# Side-chain changes in a minibinder for a bacterial SAF domain protein

The target is a bacterial SAF domain-containing protein, possibly one domain of a longer chain.

Target sequence: MAEDDLVAGSRLLRLDPADNVLVATGAVGPGPAGLHGGGTLRLLDAVTLGHKVAARDISAGEKILKYGVPIGSAVCNIAAGSHVHLHNMKSDYTPTHALAETAKGHPDA

Its site combines nonpolar side chains (L13, L15, V23, L49, V69, I71) with tyrosines Y67 and Y93, histidines H36, H51 and H85, and positively charged K52 and K66. The binder has 67 residues and three helices.

Starting binder sequence: MPENLSPEEQEEYNKRLGERARRILRKRIGEFGPEEKKLLAFEIKYPLKVDLMSPEEVERKYREFLQ

Backbone model:
């Protein structure tokens, strides 16, 4: 309960129960980091606000789930606690910036 | 979800993902603390775009968002 919330700070957020990634609510790691709602995960990387970390081991080819939907696939094995981004995953959908030359700099909204 | 989306299809997909994020926030608001609520609001503003931004871009946009 409260003790779990205090162990390493609750800087990791699972947006949907099905997600295999967590989102950092502030700069965190490497080392122990707390999850919202309790528990901890040992981060292998330093991760900044808004970026993803693997909640568990993810095998090459597995879907990356965020918001309960697949947003891409792992291109290599990803250990629990690793930063998940374009160096170890690919979008299964064409990224917006790759399709539009006008996406340089400031995205809408 | 479809692959090889046109720019228009990608925008519609991003819009629907933002709507999903808003539904999660509304249904589960009592489970989230202040910092989690701020992050969810930020994610709603930039659905899927955060996943394409560098760490520096995310931090800059988030600071602007909180002002």
């Amino acid at each position: 309960m409260a003790e779990d919330d205090l162990v390493a700070g609750s800087r990791l957020l699972r947006l949907d129960p099905a997600d295999n990634v967590l989102v950092a609510t502030g700069a965190v790691g490497p080392g122990p980091a707390g999850l919202h709602g309790g528990g901890t995960l040992r981060l292998l990387d330093a991760v900044t606000l808004g970026h993803k970390v693997a909640a568990r081991d993810i095998s090459a080819g597995e879907k990356i789930l965020k918001y309960g939907v697949p947003i891409g696939s792992a291109v290599c094995n990803i250990a629990a606690g690793s930063h998940v981004h374009l160096h170890n995953m690919k979008s299964d959908y064409t990224p917006t910036h790759a399709l539009a030359e006008t996406a340089k700099g400031h995205p809408d909204a | 979800m479809p692959e090889n989306l046109s720019p228009e299809e990608q925008e519609e997909y991003n819009k629907r993902l933002g709507e999903r994020a808003r539904r999660i926030l509304r249904k589960r608001i009592g489970e989230f603390g202040p910092e989690e609520k701020k992050l969810l609001a930020f994610e709603i503003k930039y659905p899927l775009k955060v996943d394409l931004m560098s760490p520096e871009e995310v931090e800059r946009k988030y600071r602007e968002f909180l002002q």

All structures and binding outcomes here come from computation, and none has been measured. Each trial alters the template, meaning the best design so far.

## Trial 1: Y13F

Problem: In which direction does Y13F shift predicted affinity?

Solution: Neither; affinity is likely about unchanged, and the template stays. Without its hydroxyl, this helix 1 ring lies against target L99 instead of Y93, perhaps trading one contact for a comparable one.

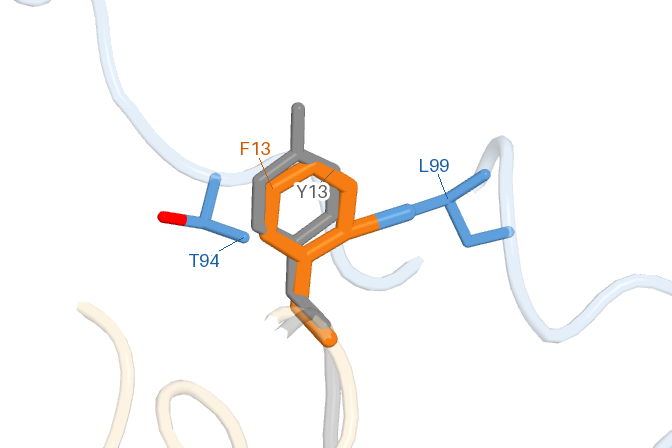
Y13F near target T94 and L99, with the old binder laid onto the new pose, the old side chain gray, the new orange and target residues blue. These views use one predicted model apiece and draw its polar contacts as dashes; some don't hold up in repeat predictions, and the text doesn't count them.

## Trial 2: M1G + I24N

Problem: Does M1G + I24N render the binder less effective?

Solution: No, it is predicted to be far more effective, and becomes the template. In helix 1, isoleucine rests against target Y67, whereas asparagine's amide hydrogen-bonds to that residue's backbone. Binder position 1 gives up target Y93 and only grazes K63 and D92. The pose shifts, bringing binder R28 against target D16 and P17. The new hydrogen bond may favor this placement, but neither change is tested alone.

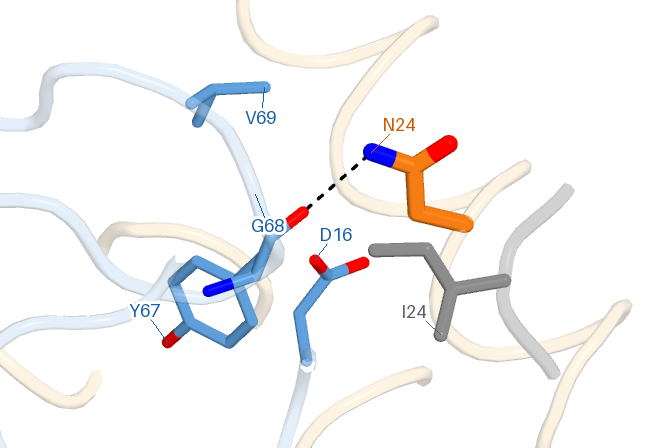
I24N near target D16, Y67, G68 and V69, with the old binder laid onto the new pose.

## Trial 3: L52Q + M53L

Problem: Does L52Q + M53L make this a weaker binder?

Solution: Yes, it is modelled as weaker, so the template stays. Binder loop residue 52 leaves target Y93 for L86, while position 53 keeps its backbone hydrogen bond to target H51. Polar glutamine may cover an aromatic ring less well than leucine, though M53L could share the blame.

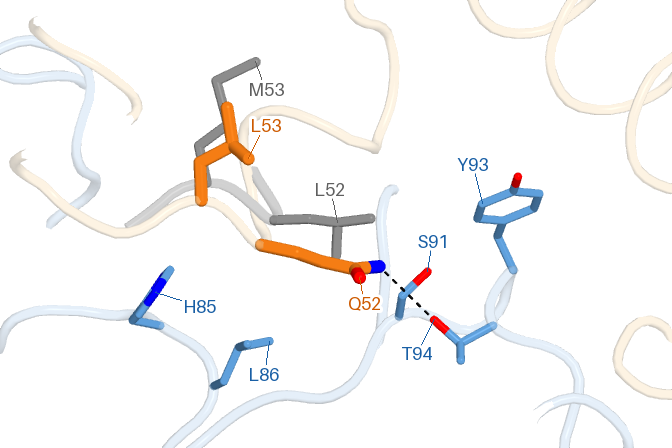
L52Q + M53L near target H85, L86, S91, Y93 and T94.

## Trial 4: L52Q + P55A

Problem: Would L52Q + P55A make the binder better?

Solution: Probably not; it looks worse and is dropped. Glutamine again loses target Y93, merely brushing H85 and L86. In helix 3, alanine replaces proline's packing against target H51 with a backbone hydrogen bond. The repeated setback casts suspicion on L52Q without isolating it.

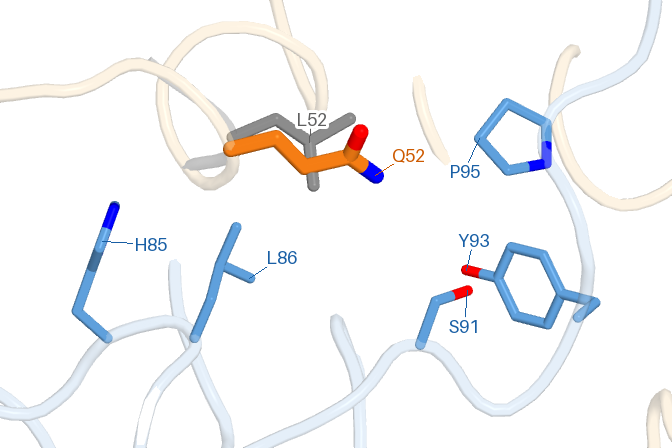
L52Q near target H85, L86, S91, Y93 and P95.

## Trial 5: R20V + L40I

Problem: Say plainly whether R20V + L40I helps or harms predicted binding.

Solution: Neither, really, and the template stays. Valine in helix 1 meets target V69 as arginine does, suggesting that this contact needs no charge. In helix 2, isoleucine sits against target L13 and L15, where leucine only skims L15, yet the pair brings no net gain.

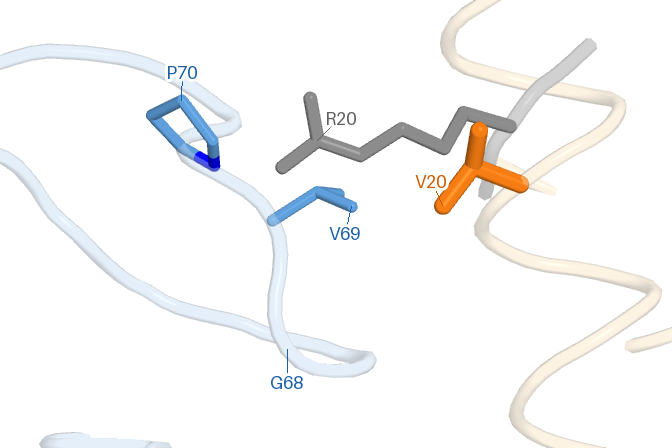
R20V near target G68, V69 and P70.

## Trial 6: R20W + F32N

Problem: Is R20W + F32N predicted to improve on the template?

Solution: No, it is a step backward and is set aside. Tryptophan still reaches target V69. Binder loop residue F32 covers target L13 and H36, whereas asparagine scarcely reaches L13. Losing that broad nonpolar surface is a plausible cause, although tryptophan's bulk may contribute.

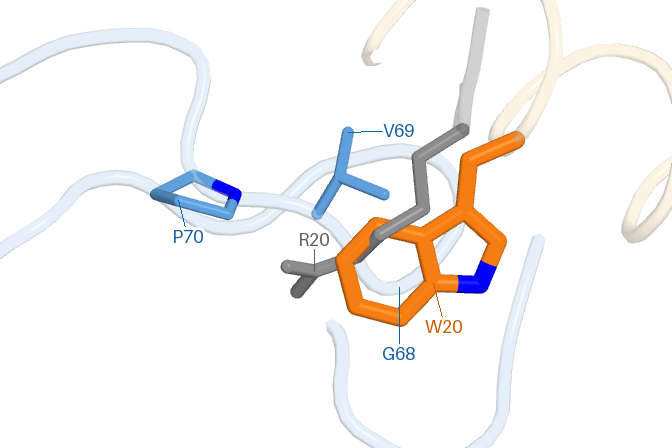
R20W near target G68, V69 and P70.

## Trial 7: G18E

Problem: Predict the direction in which G18E shifts affinity.

Solution: Upward; predicted affinity rises, and this becomes the template. Glycine in helix 1 has no lasting target contact, while glutamate lies against target Y93 and hydrogen-bonds to it. Binder K49 now engages that tyrosine in the same ways. The gain probably reflects long polar side chains suiting a residue that offers both a ring and a hydroxyl.

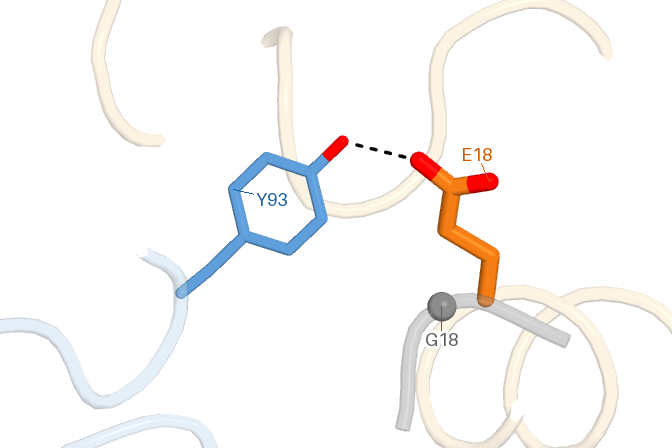
G18E beside target Y93.

## Trial 8: E18Q + K49W

Problem: Does E18Q + K49W leave the binder less effective at binding?

Solution: Yes, it is predicted to be far less effective, and the template stays. Binder positions 18 and 49 lose their packing and hydrogen bonds with target Y93. Glutamine finds no steady target partner, and the loop tryptophan lies against target L99 and T102. This supports the importance of holding Y93, without showing which change costs more.

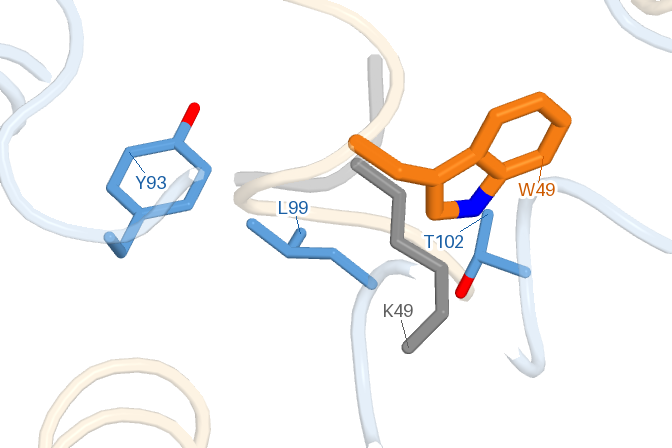
K49W near target Y93, L99 and T102.

## Trial 9: L40V + P55A

Problem: Does L40V + P55A weaken binding?

Solution: No, computed binding is stronger, and both changes enter the template. Alanine has the backbone NH that proline lacks, and again forms a backbone hydrogen bond to target H51. The smaller valine only grazes target L13 and L15, while binder F32 gains contact with L15. Either effect could help, and the result points further toward L52Q as the liability in trial 4.

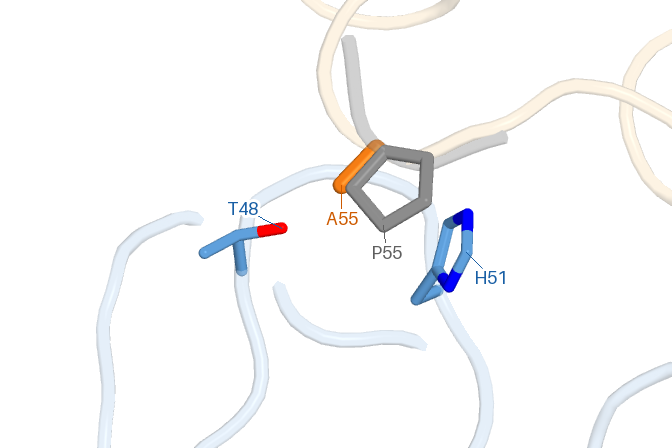
P55A near target T48 and H51.

## Trial 10: Q10E + M53L

Problem: Would Q10E + M53L give a better binder?

Solution: Probably not; it looks worse, so the template stays. Helix 1 residue 10 moves from target T94 to P95. Binder position 53 keeps its backbone hydrogen bond to target H51 but loses that to H85, and binder K49 loses its bond to target Y93. These losses may explain the decline. M53L recurs from trial 3, but is never tested alone.

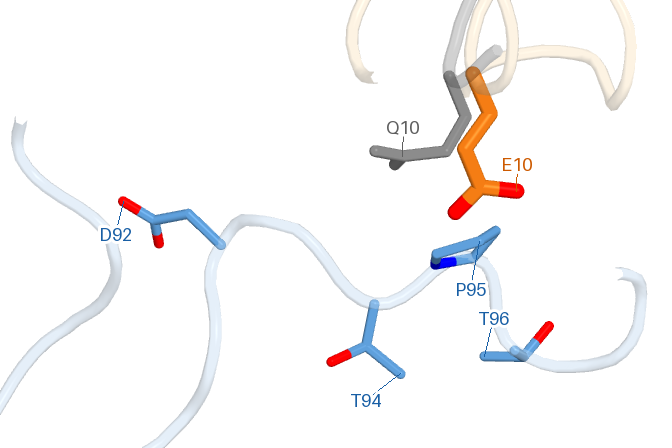
Q10E near target D92, T94, P95 and T96.

## Trial 11: G1E + N14D

Problem: Does G1E + N14D help or harm predicted binding?

Solution: It harms, and is dropped. Binder position 1 loses a faint touch on target D92. In helix 1, aspartate preserves asparagine's contact with target Y93 and its hydrogen bond to the T94 backbone. The contacts do not explain the result, though added negative charge near target D92 might.

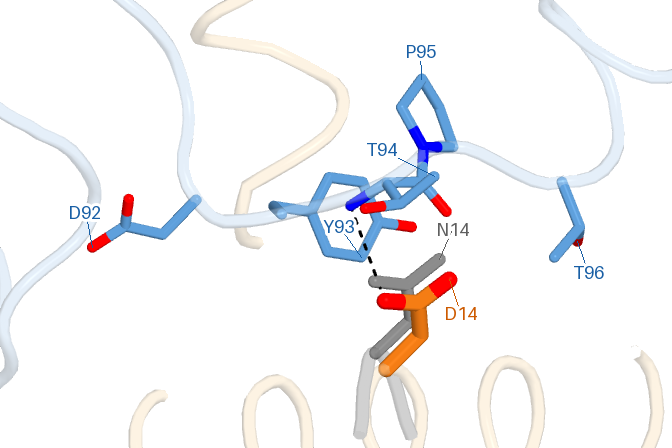
N14D near target D92, Y93, T94, P95 and T96.

## Trial 12: R20K + E59D

Problem: Is R20K + E59D expected to be an improvement on the template?

Solution: No, it is roughly equal, and the template stays. Lysine maintains contact with target V69, while the shorter aspartate in helix 3 gives up only a marginal contact with target L49. Both changes preserve charge and seem to disturb little.

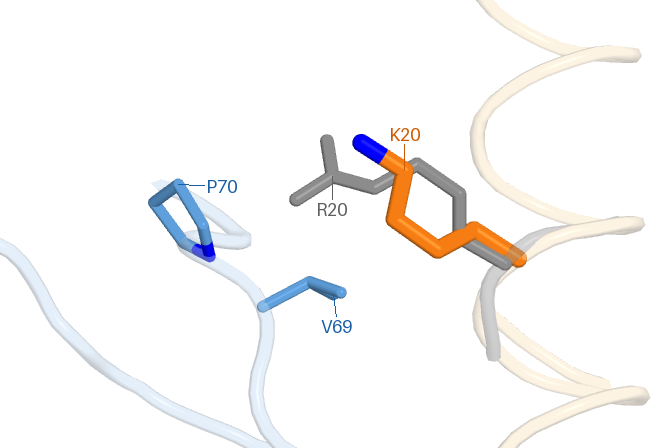
R20K near target V69 and P70.

## Trial 13: P2Y + L25M

Problem: Which way does P2Y + L25M move affinity?

Solution: Downward; predicted affinity drops, and neither change is kept. In helix 1, leucine spans target L15 and Y67, but methionine retains only Y67. Binder position 2 moves from target D92 to T94, and binder Q10 and Y13 lose nearby contacts. Branched leucine may fit better, or the rearranged N-terminal contacts may be responsible.

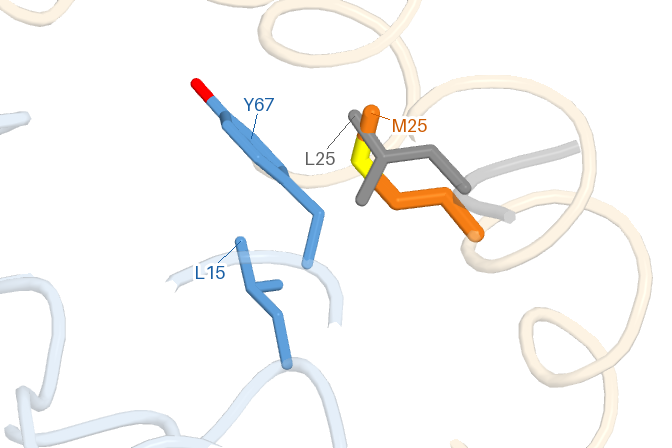
L25M near target L15 and Y67.

## Trial 14: R28N + P47A

Problem: Does R28N + P47A make the binder less effective?

Solution: No, it is modelled as about equally effective, and the template stays. Helix 1 residue 28 exchanges packing against target D16 and P17 for hydrogen bonds to D16 and the L15 backbone. The loop alanine gains a backbone hydrogen bond to target Y67 as binder L48 loses its own. These trades may cancel.

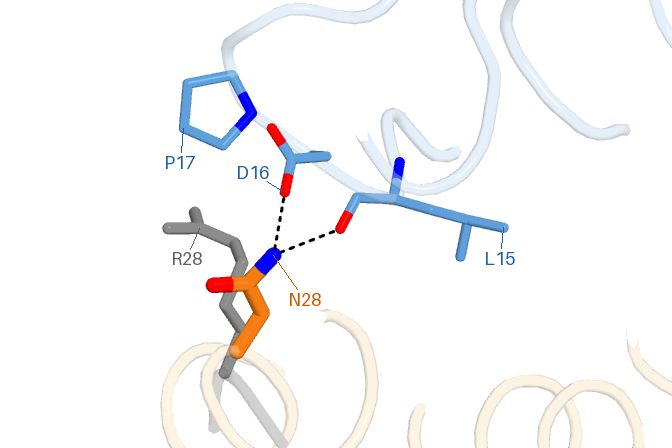
R28N near target L15, D16 and P17.

## Trial 15: D51S

Problem: Does D51S make a weaker binder?

Solution: Yes, it is predicted to be weaker and is discarded. The loop aspartate forms salt bridges with target K52 and K66 and a hydrogen bond to Y67. Serine still hydrogen-bonds to the lysines but cannot offset their charge, and the Y67 bond disappears. Negative charge therefore probably matters here.

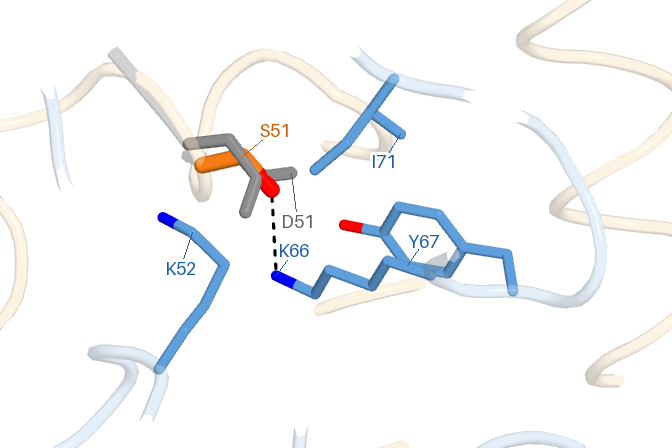
D51S near target K52, K66, Y67 and I71.

## Trial 16: L39V

Problem: Would L39V make the binder better?

Solution: Probably not; it looks about unchanged, and the template stays. In helix 2, the shorter valine keeps target T25 but no longer reaches V23, a contact that appears dispensable.

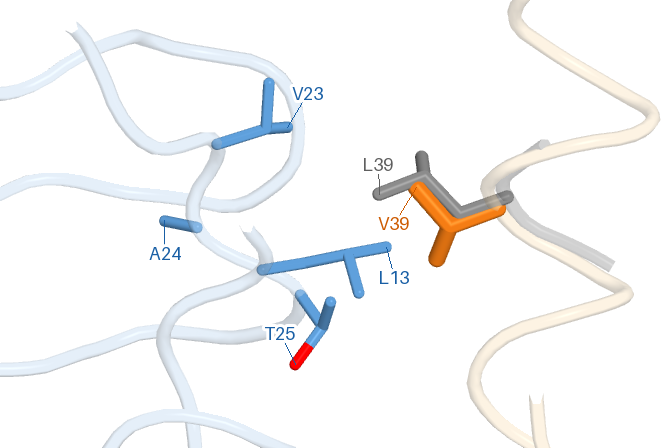
L39V near target L13, V23, A24 and T25.

## The resulting design: M1G + G18E + I24N + L40V + P55A

The best design is the template from trial 9. It ranks far above the start, and its interface is predicted with confidence.

Final binder sequence: GPENLSPEEQEEYNKRLEERARRNLRKRIGEFGPEEKKLVAFEIKYPLKVDLMSAEEVERKYREFLQ

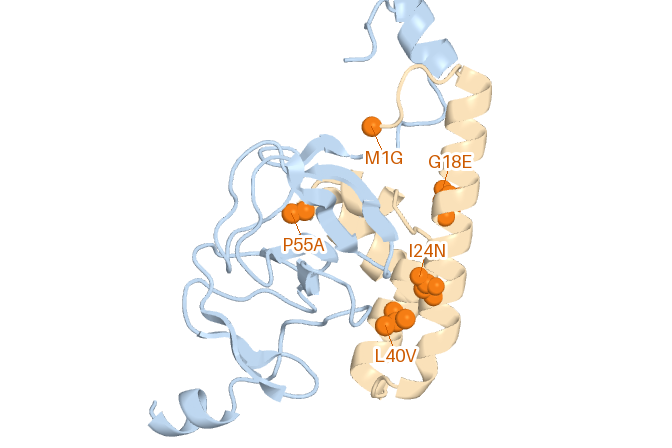
The whole final complex, with the target pale blue, the binder pale orange and side chains that differ from the start as orange spheres.

## What this target wants

The predictions favor polar groups with specific partners: binder E18 and K49 at target Y93, and acidic D51 at target K52 and K66. Single changes support E18 and D51 most directly. Paired changes favor binder N24, bonded to the target Y67 backbone, alongside G1, and A55, whose backbone bonds to target H51, alongside a small V40.

They also appear to favor nonpolar cover from binder L25 and F32 around target L15, and from L52 at target L86, Y93 and P95, with methionine retained at binder position 53. Binder positions 13, 20, 28, 39, 47 and 59 tolerate some substitution.

The results argue against neutralizing binder D51 or releasing target Y93. More tentatively, they disfavor polar amides at binder positions 32 and 52, and extra acids at positions 1, 10 and 14.